Biochemist: The target is structural protein P5. Its sequence: MDRMPRGIRNNNPGNIRHGEDWKGLAEDQPDDAFCTFVDPQYGIRAMGRVLLNYQRRHGINTVEGIVNRWAPPVENDTGAYVAHVAQRLGVNAEEPIVVTEHLEDLVTALIVHENGVNPYDVEVIMEGCQMARV

The starting nanobody: QVKLEESGGGLVQAGRSLRLSCAASEHLSGFYAMGWFRQAPGKERESVAVIFLGSGGTSYADSVKGRFTISRDNAKKTLYLQMNSLKPEDTAVYYCAADRPRGPDYDSWGQGTQVTVSS

Predicted structure:
């Protein structure tokens, strides 16, 4: 069994799929399904861009809505996922939020849920999220 | 990459029906949404029908509500569009598209199938 989660190995802790020309994509792409980034800040930036676009482009601004799009219930225990993220943010799952104000907490919660661990210092998370905001 | 292949198009008289099929190379349960889109000559591509694969919820363009029905068969990895009471205004190339989690919006498209409705 691989000791390092796939997302951590790929510097792509959100497991962002191929199909977009993201900043910071590595020259080699060894994973057929998910992008590999040159360092974790770019993988975190990609997560932030996706989450911000949920609100900006699709009007999705609740933890419940965000998680249902990020990890649809067909193959996920999305209820537990929603509860975990809402608890971390300190909000009700159906409460409207401003995504950019919660971005670091959202990203961290998704990283923990997707990978079972957050191996990154807070500065790496903050840097990746700030890169997504600009 | 997901491959999508549409079939079932053709020439049909107004008032009649067609059923479009879209075969996917992957299980449908991994998608957030799938949909049918159409583009008439000289017009912008427009959304026709969308199904959200988790909830089973559907959405339709106003111009097709009550006439068209989107559905799926997970075992066959196939999306359907039942088109009833066809009108000449429904003439277009119809495309199937899929929206995967954590990827670009509707990042997989079929080649399209022509539907022509004559009076």
């Amino acid at each position: 069994m691989d000791r390092m989660p796939r997302g951590i190995r790929n510097n792509n802790p959100g497991n962002i799929r191929h199909g977009e020309d993201w900043k910071g994509l590595a020259e080699d792409q060894p994973d057929d399904a998910f992008c590999t980034f040159v360092d974790p800040q770019y993988g975190i930036r990609a997560m932030g861009r996706v989450l911000l676009n949920y609100q900006r482009r699709h009007g999705i601004n609740t933890v419940e809505g965000i998680v249902n799009r990020w990890a649809p219930p067909v193959e996920n225990d999305t209820g537990a996922y929603v509860a975990h993220v809402a608890q971390r943010l300190g909000v009700n799952a159906e409460e409207p939020i401003v995504v950019t104000e919660h971005l670091e907490d959202l990203v961290t919660a998704l990283i923990v849920h997707e990978n079972g661990v957050n191996p990154y210092d807070v500065e790496v998370i903050m840097e990746g999220c700030q890169m997504a905001r600009v | 990459q997901v491959k999508l292949e549409e079939s079932g198009g053709g020439l049909v008289q107004a008032g009649r029906s067609l059923r479009l099929s879209c075969a996917a190379s992957e299980h449908l349960s991994g998608f957030y949404a799938m949909g049918w889109f159409r583009q008439a000559p000289g017009k912008e591509r427009e959304s026709v029908a969308v199904i959200f694969l988790g909830s089973g919820g559907t959405s339709y363009a106003d111009s097709v509500k009550g006439r068209f029905t989107i559905s799926r068969d997970n075992a066959k990895k196939t999306l359907y569009l039942q088109m009833n009471s066809l009108k000449p205004e429904d003439t277009a190339v119809y495309y199937c598209a899929a929206d995967r989690p954590r990827g670009p919006d509707y990042d997989s498209w079929g080649q399209g199938t022509q539907v022509t409705v004559s009076s």

Where does the binder sit?

Structural biologist: On helices carrying the target's Arg49, Val50, Asn53, Arg69 and Trp70, and loops carrying Arg17, Trp22 and Pro72. CDR3 makes most of the contacts, helped by CDR1. All structures and outcomes here are computed predictions, not measurements.

Biochemist: What comes of giving the binder phenylalanine in place of Gly54 and tyrosine in place of Asp107?

Structural biologist: That design ranks worse, so the start remains the parent sequence. Gly54 in CDR2 only grazes the target's Pro73 and Val74, as Asp107 in CDR3 does His18. The mutant has no reliable placement, leaving the cause unclear.

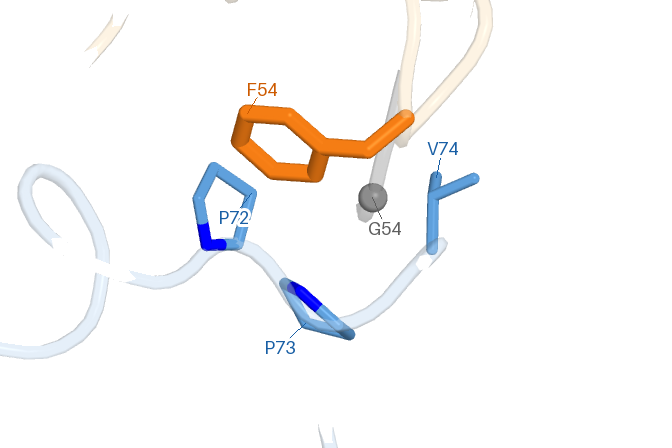
Phenylalanine (orange) in place of Gly54 (gray), with target Pro72, Pro73 and Val74 (blue). In every panel, a dashed line is a polar contact in that particular model; some don't hold up in repeat predictions, and the text doesn't count them.

Biochemist: And leucine in place of Pro104, in CDR3?

Structural biologist: It ranks better and becomes the parent sequence. Proline rests on the target's Gly19 and Glu20; leucine, in a shifted pose, lies against Glu20, Trp22, Arg49, Val50 and Asn53, probably burying more nonpolar surface. Binder Pro101 switches its backbone hydrogen bond from target Arg17 to Tyr54.

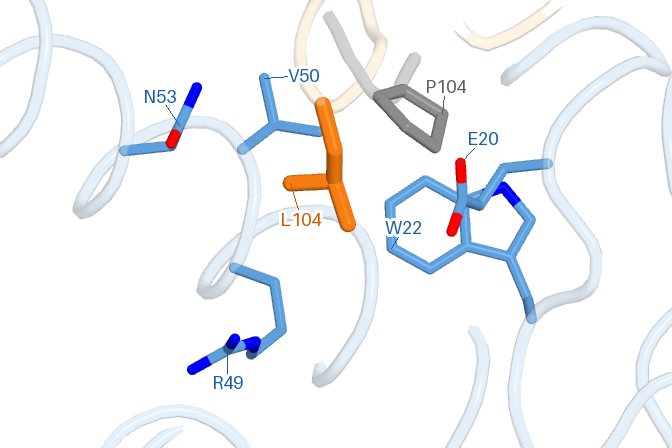
Leucine in place of Pro104, with the old binder overlaid on the new pose, near target Trp22, Val50 and Asn53.

Biochemist: Serine in place of Arg102, with lysine in place of Leu104?

Structural biologist: The pair ranks far worse. Arg102 in CDR3 hydrogen-bonds to the target backbone at Gly14 and Trp70 and forms a salt bridge with Glu114. Serine likely cannot reach them, while lysine brings charge to leucine's partly nonpolar patch. No dependable pose emerges, and either mutation could be responsible.

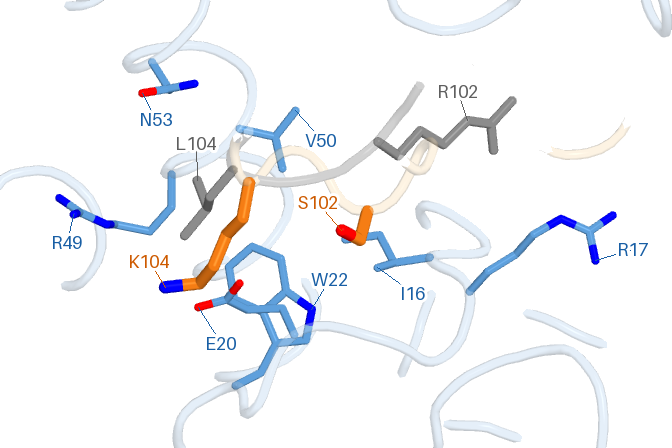
Serine and lysine in place of Arg102 and Leu104, overlaid on the earlier pose, with target Ile16, Trp22 and Val50.

Biochemist: What about glycine in place of Arg100 and tyrosine in place of Ser108, both in CDR3?

Structural biologist: This ranks worse. Arg100's hydrogen bond to the target's His18 backbone disappears, although Tyr108, unlike serine, bonds to that backbone and touches Gly19. Glycine may leave the loop too flexible.

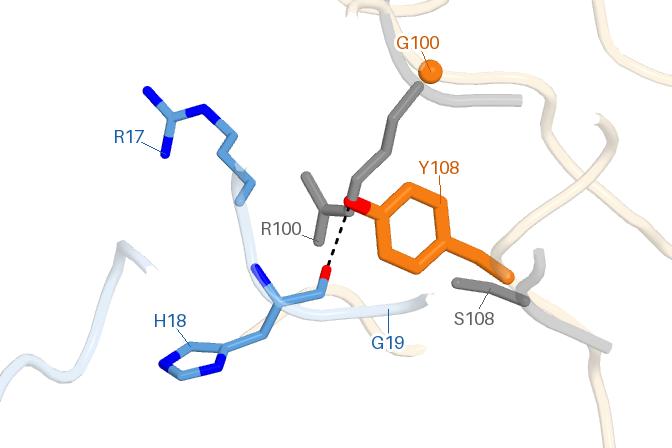
Glycine and tyrosine in place of Arg100 and Ser108, with target Arg17, His18 and Gly19.

Biochemist: Tryptophan in place of Tyr32 in CDR1, and leucine in place of Asp99 in CDR3?

Structural biologist: Together they are predicted to stabilize the complex, and both carry forward. Tyrosine leans on target Arg69, while the larger tryptophan also covers Pro72. Leu99 hardly reaches Arg69, whose salt bridges to binder Asp99 and Asp105 are lost. Broader packing may outweigh those losses, but neither mutation is tested alone.

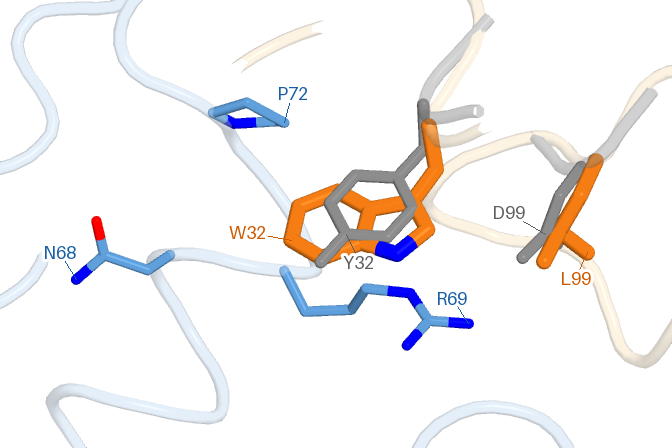
Tryptophan and leucine in place of Tyr32 and Asp99, with target Asn68, Arg69 and Pro72.

Biochemist: How about phenylalanine in place of Pro101 and histidine in place of Asp107?

Structural biologist: That design ranks far worse, and its position is uncertain. In the parent sequence, Pro101 sits against target Pro72, and Asp107 hydrogen-bonds to the target's Glu20 backbone. A bulky ring replacing rigid proline could distort CDR3, though histidine may contribute.

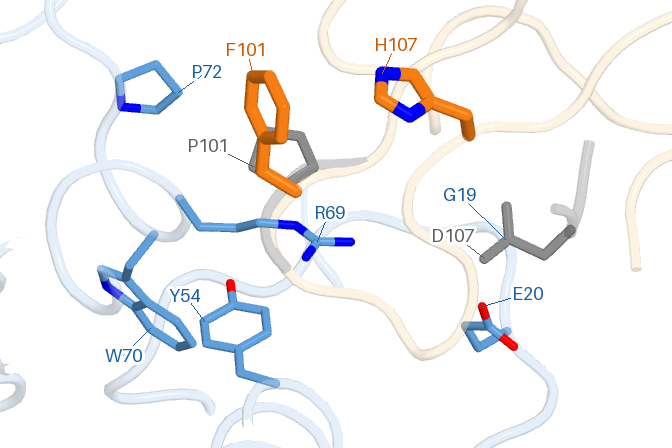
Phenylalanine and histidine in place of Pro101 and Asp107, with target Glu20, Tyr54 and Pro72.

Biochemist: And going back to proline in place of Leu104?

Structural biologist: The reversal is predicted to destabilize the complex greatly. Leucine now adds a backbone hydrogen bond to target Asn53 to its packing. Proline has less reach and no amide hydrogen, which may matter, but there is no trustworthy pose to confirm it.

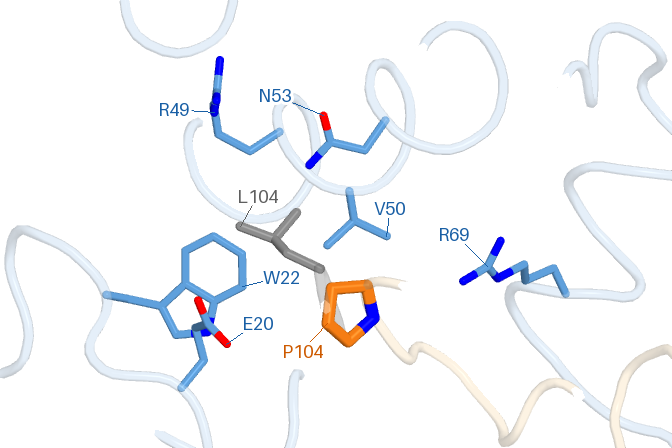
Proline in place of Leu104, with target Trp22, Val50 and Asn53.

Biochemist: Leucine in place of Arg100, plus glutamate in place of Asp105?

Structural biologist: It ranks worse. Leu100 still touches target Arg17, without arginine's like charge, but loses the His18 hydrogen bond. Glu105 keeps aspartate's salt bridge to target Arg57 yet comes near Glu20, so one repulsion may replace another.

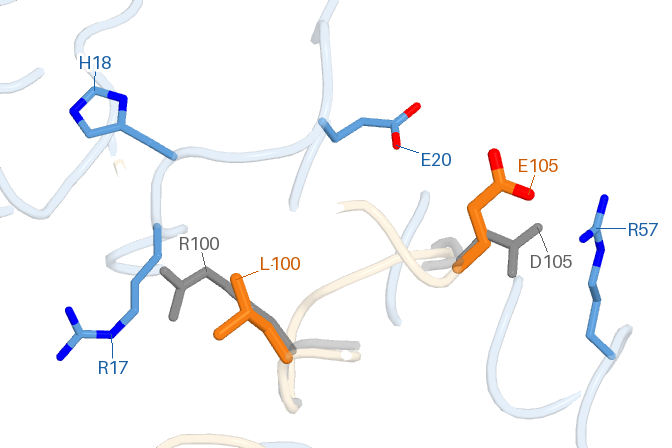
Leucine and glutamate in place of Arg100 and Asp105, with target Arg17, Glu20 and Arg57.

Biochemist: What of tyrosine in place of Trp32 and methionine in place of Arg102?

Structural biologist: They rank far worse, with no credible placement. Tyrosine is compatible with the earlier poses, so suspicion falls on methionine, which cannot reproduce arginine's hydrogen bonds or its salt bridge to target Glu114.

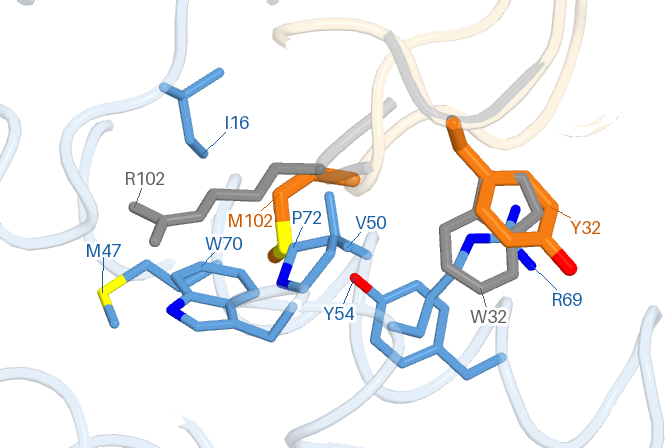
Tyrosine and methionine in place of Trp32 and Arg102, overlaid on the earlier pose, with target Arg69, Trp70 and Pro72.

Biochemist: Phenylalanine in place of Leu104?

Structural biologist: Strong destabilization is predicted, and the pose is unresolved. Hydrophobicity alone seems insufficient: a broad, flat ring may not fit where branched leucine meets the target's Trp22 and Val50.

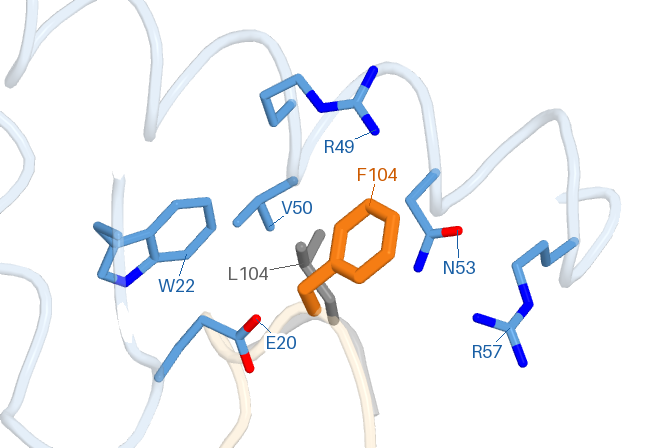
Phenylalanine in place of Leu104, with target Trp22, Arg49 and Val50.

Biochemist: And proline in place of Ser29, with leucine in place of Arg102?

Structural biologist: This design ranks far worse and cannot be placed reliably. Ser29 in CDR1 merely brushes target Val74 and Glu75, so losing arginine's polar network is the likelier cause, though proline might also bend CDR1.

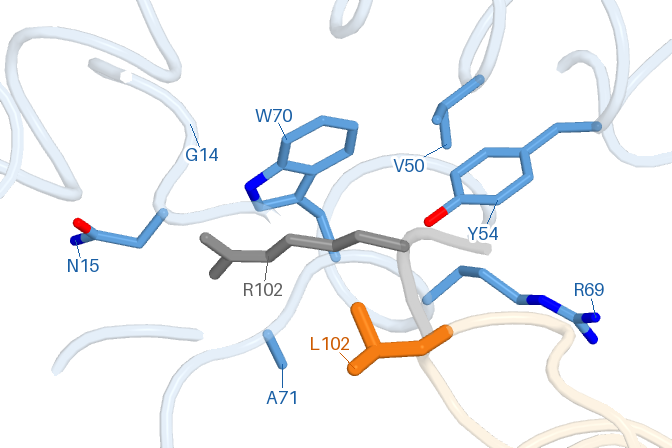
Leucine in place of Arg102, with target Gly14, Asn15 and Trp70.

Biochemist: Isoleucine in place of Leu53 and phenylalanine in place of Arg100?

Structural biologist: The pair ranks better and joins the parent sequence. Position 53 in CDR2 has no lasting target contact either way. Phe100 gives up the hydrogen bond to target His18 but lies against Arg17, where an aromatic face plausibly suits better than another positive charge. Binder Glu26 gains a salt bridge to that arginine, and framework Gln1 a backbone hydrogen bond to target Asp32.

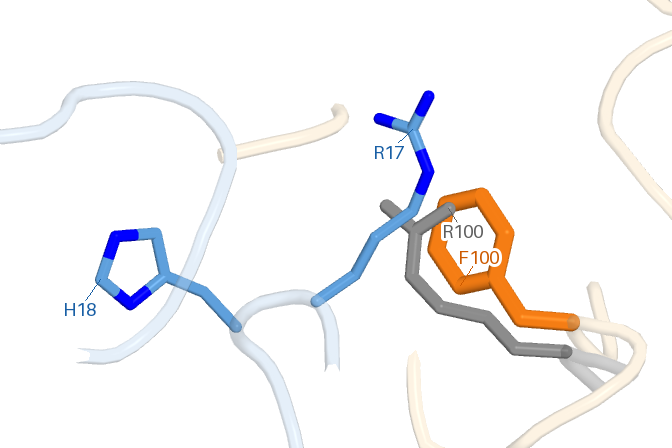
Phenylalanine in place of Arg100, with target Arg17 and His18.

Biochemist: What about tyrosine in place of Phe52 and serine in place of Gly103?

Structural biologist: These are predicted to stabilize the complex, and both are kept. The contacts don't explain why: before and after, position 52 in CDR2 makes no consistent contact, and position 103 in CDR3 just skims target Asn53.

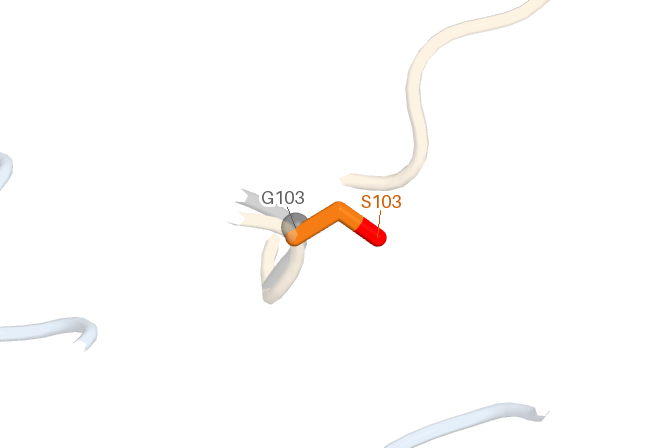
Serine in place of Gly103, with no target residue close enough to draw.

Biochemist: Aspartate in place of Trp32, and threonine in place of Asp107?

Structural biologist: That ranks far worse. The new aspartate forms a salt bridge with target Arg69 but loses Pro72, while Thr107 still touches target Gly19. Binder Gln1, Glu26 and Gly30 also lose polar links to the target. Charge pairing seems a poor substitute for aromatic packing, though threonine's share is unknown.

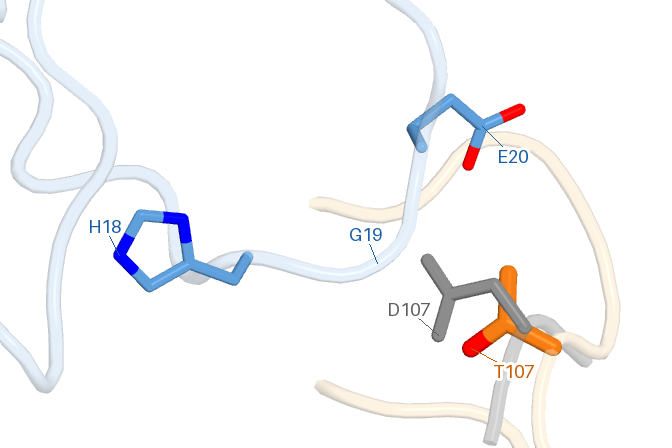
Threonine in place of Asp107, with target His18, Gly19 and Glu20.

Biochemist: Valine in place of Pro101?

Structural biologist: On its own, it ranks far worse. Valine still meets target Pro72, but the backbone hydrogen bond to Tyr54 goes, as does binder Gln1's to target Asp32. Proline's ring probably holds the loop in a shape that allows the Tyr54 bond.

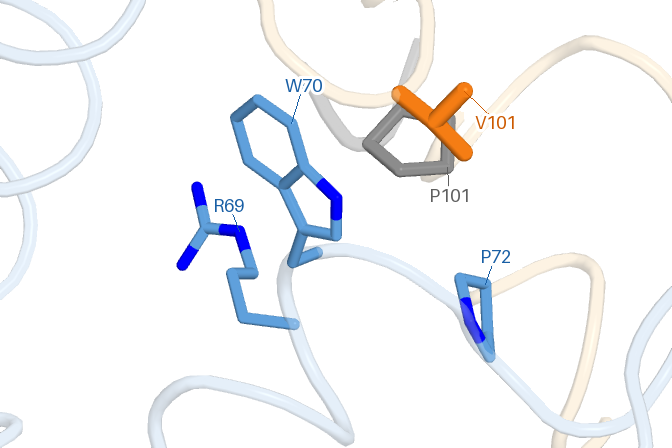
Valine in place of Pro101, with target Arg69, Trp70 and Pro72.

Biochemist: And phenylalanine in place of Ser103, with threonine in place of Leu104?

Structural biologist: The complex is predicted to be much less stable, with no convincing pose. Shorter, more polar threonine probably covers the target's Trp22 and Val50 poorly, and phenylalanine may crowd the loop; their effects cannot be separated.

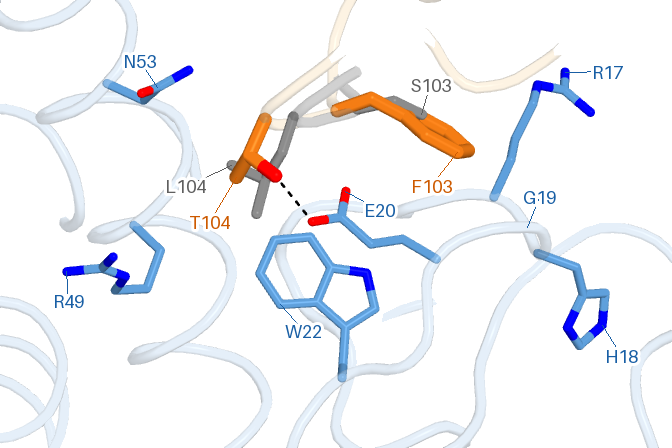
Phenylalanine and threonine in place of Ser103 and Leu104, with target Trp22, Arg49 and Asn53.

Biochemist: Which design is best overall?

Structural biologist: The one carrying Trp32, Tyr52, Ile53, Leu99, Phe100, Ser103 and Leu104. It ranks far better than the start, and its interface is predicted with confidence. Its sequence: QVKLEESGGGLVQAGRSLRLSCAASEHLSGFWAMGWFRQAPGKERESVAVIYIGSGGTSYADSVKGRFTISRDNAKKTLYLQMNSLKPEDTAVYYCAALFPRSLDYDSWGQGTQVTVSS

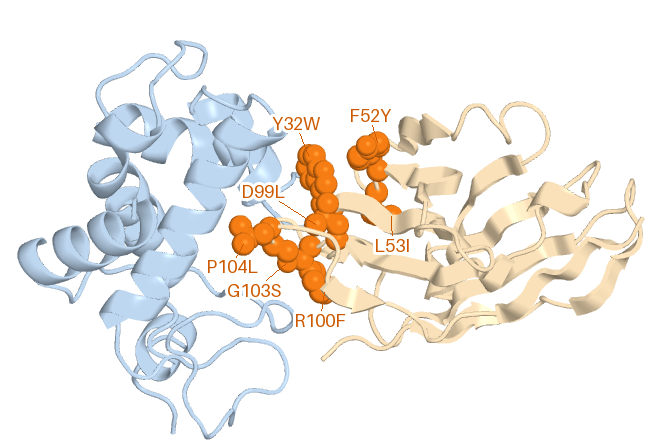
The final complex, with the target pale blue, the binder pale orange and side chains that differ from the start as orange spheres.

Biochemist: So what does this target want from a binder?

Structural biologist: The predictions favor a CDR3 with Pro101 against the target's Pro72 and bonded to Tyr54, Arg102 reaching the target's Glu114 and the Gly14 and Trp70 backbones, and a medium-sized aliphatic Leu104 beside the target's Trp22 and Val50. They also favor aromatics against the target's arginines, binder Trp32 on Arg69 and Phe100 on Arg17, though that evidence comes from paired mutations.

They argue against valine at binder position 101 and proline or phenylalanine at 104. Less directly, they discourage replacing Arg102, putting a polar residue at 104, or trading the ring at 32 for a salt bridge.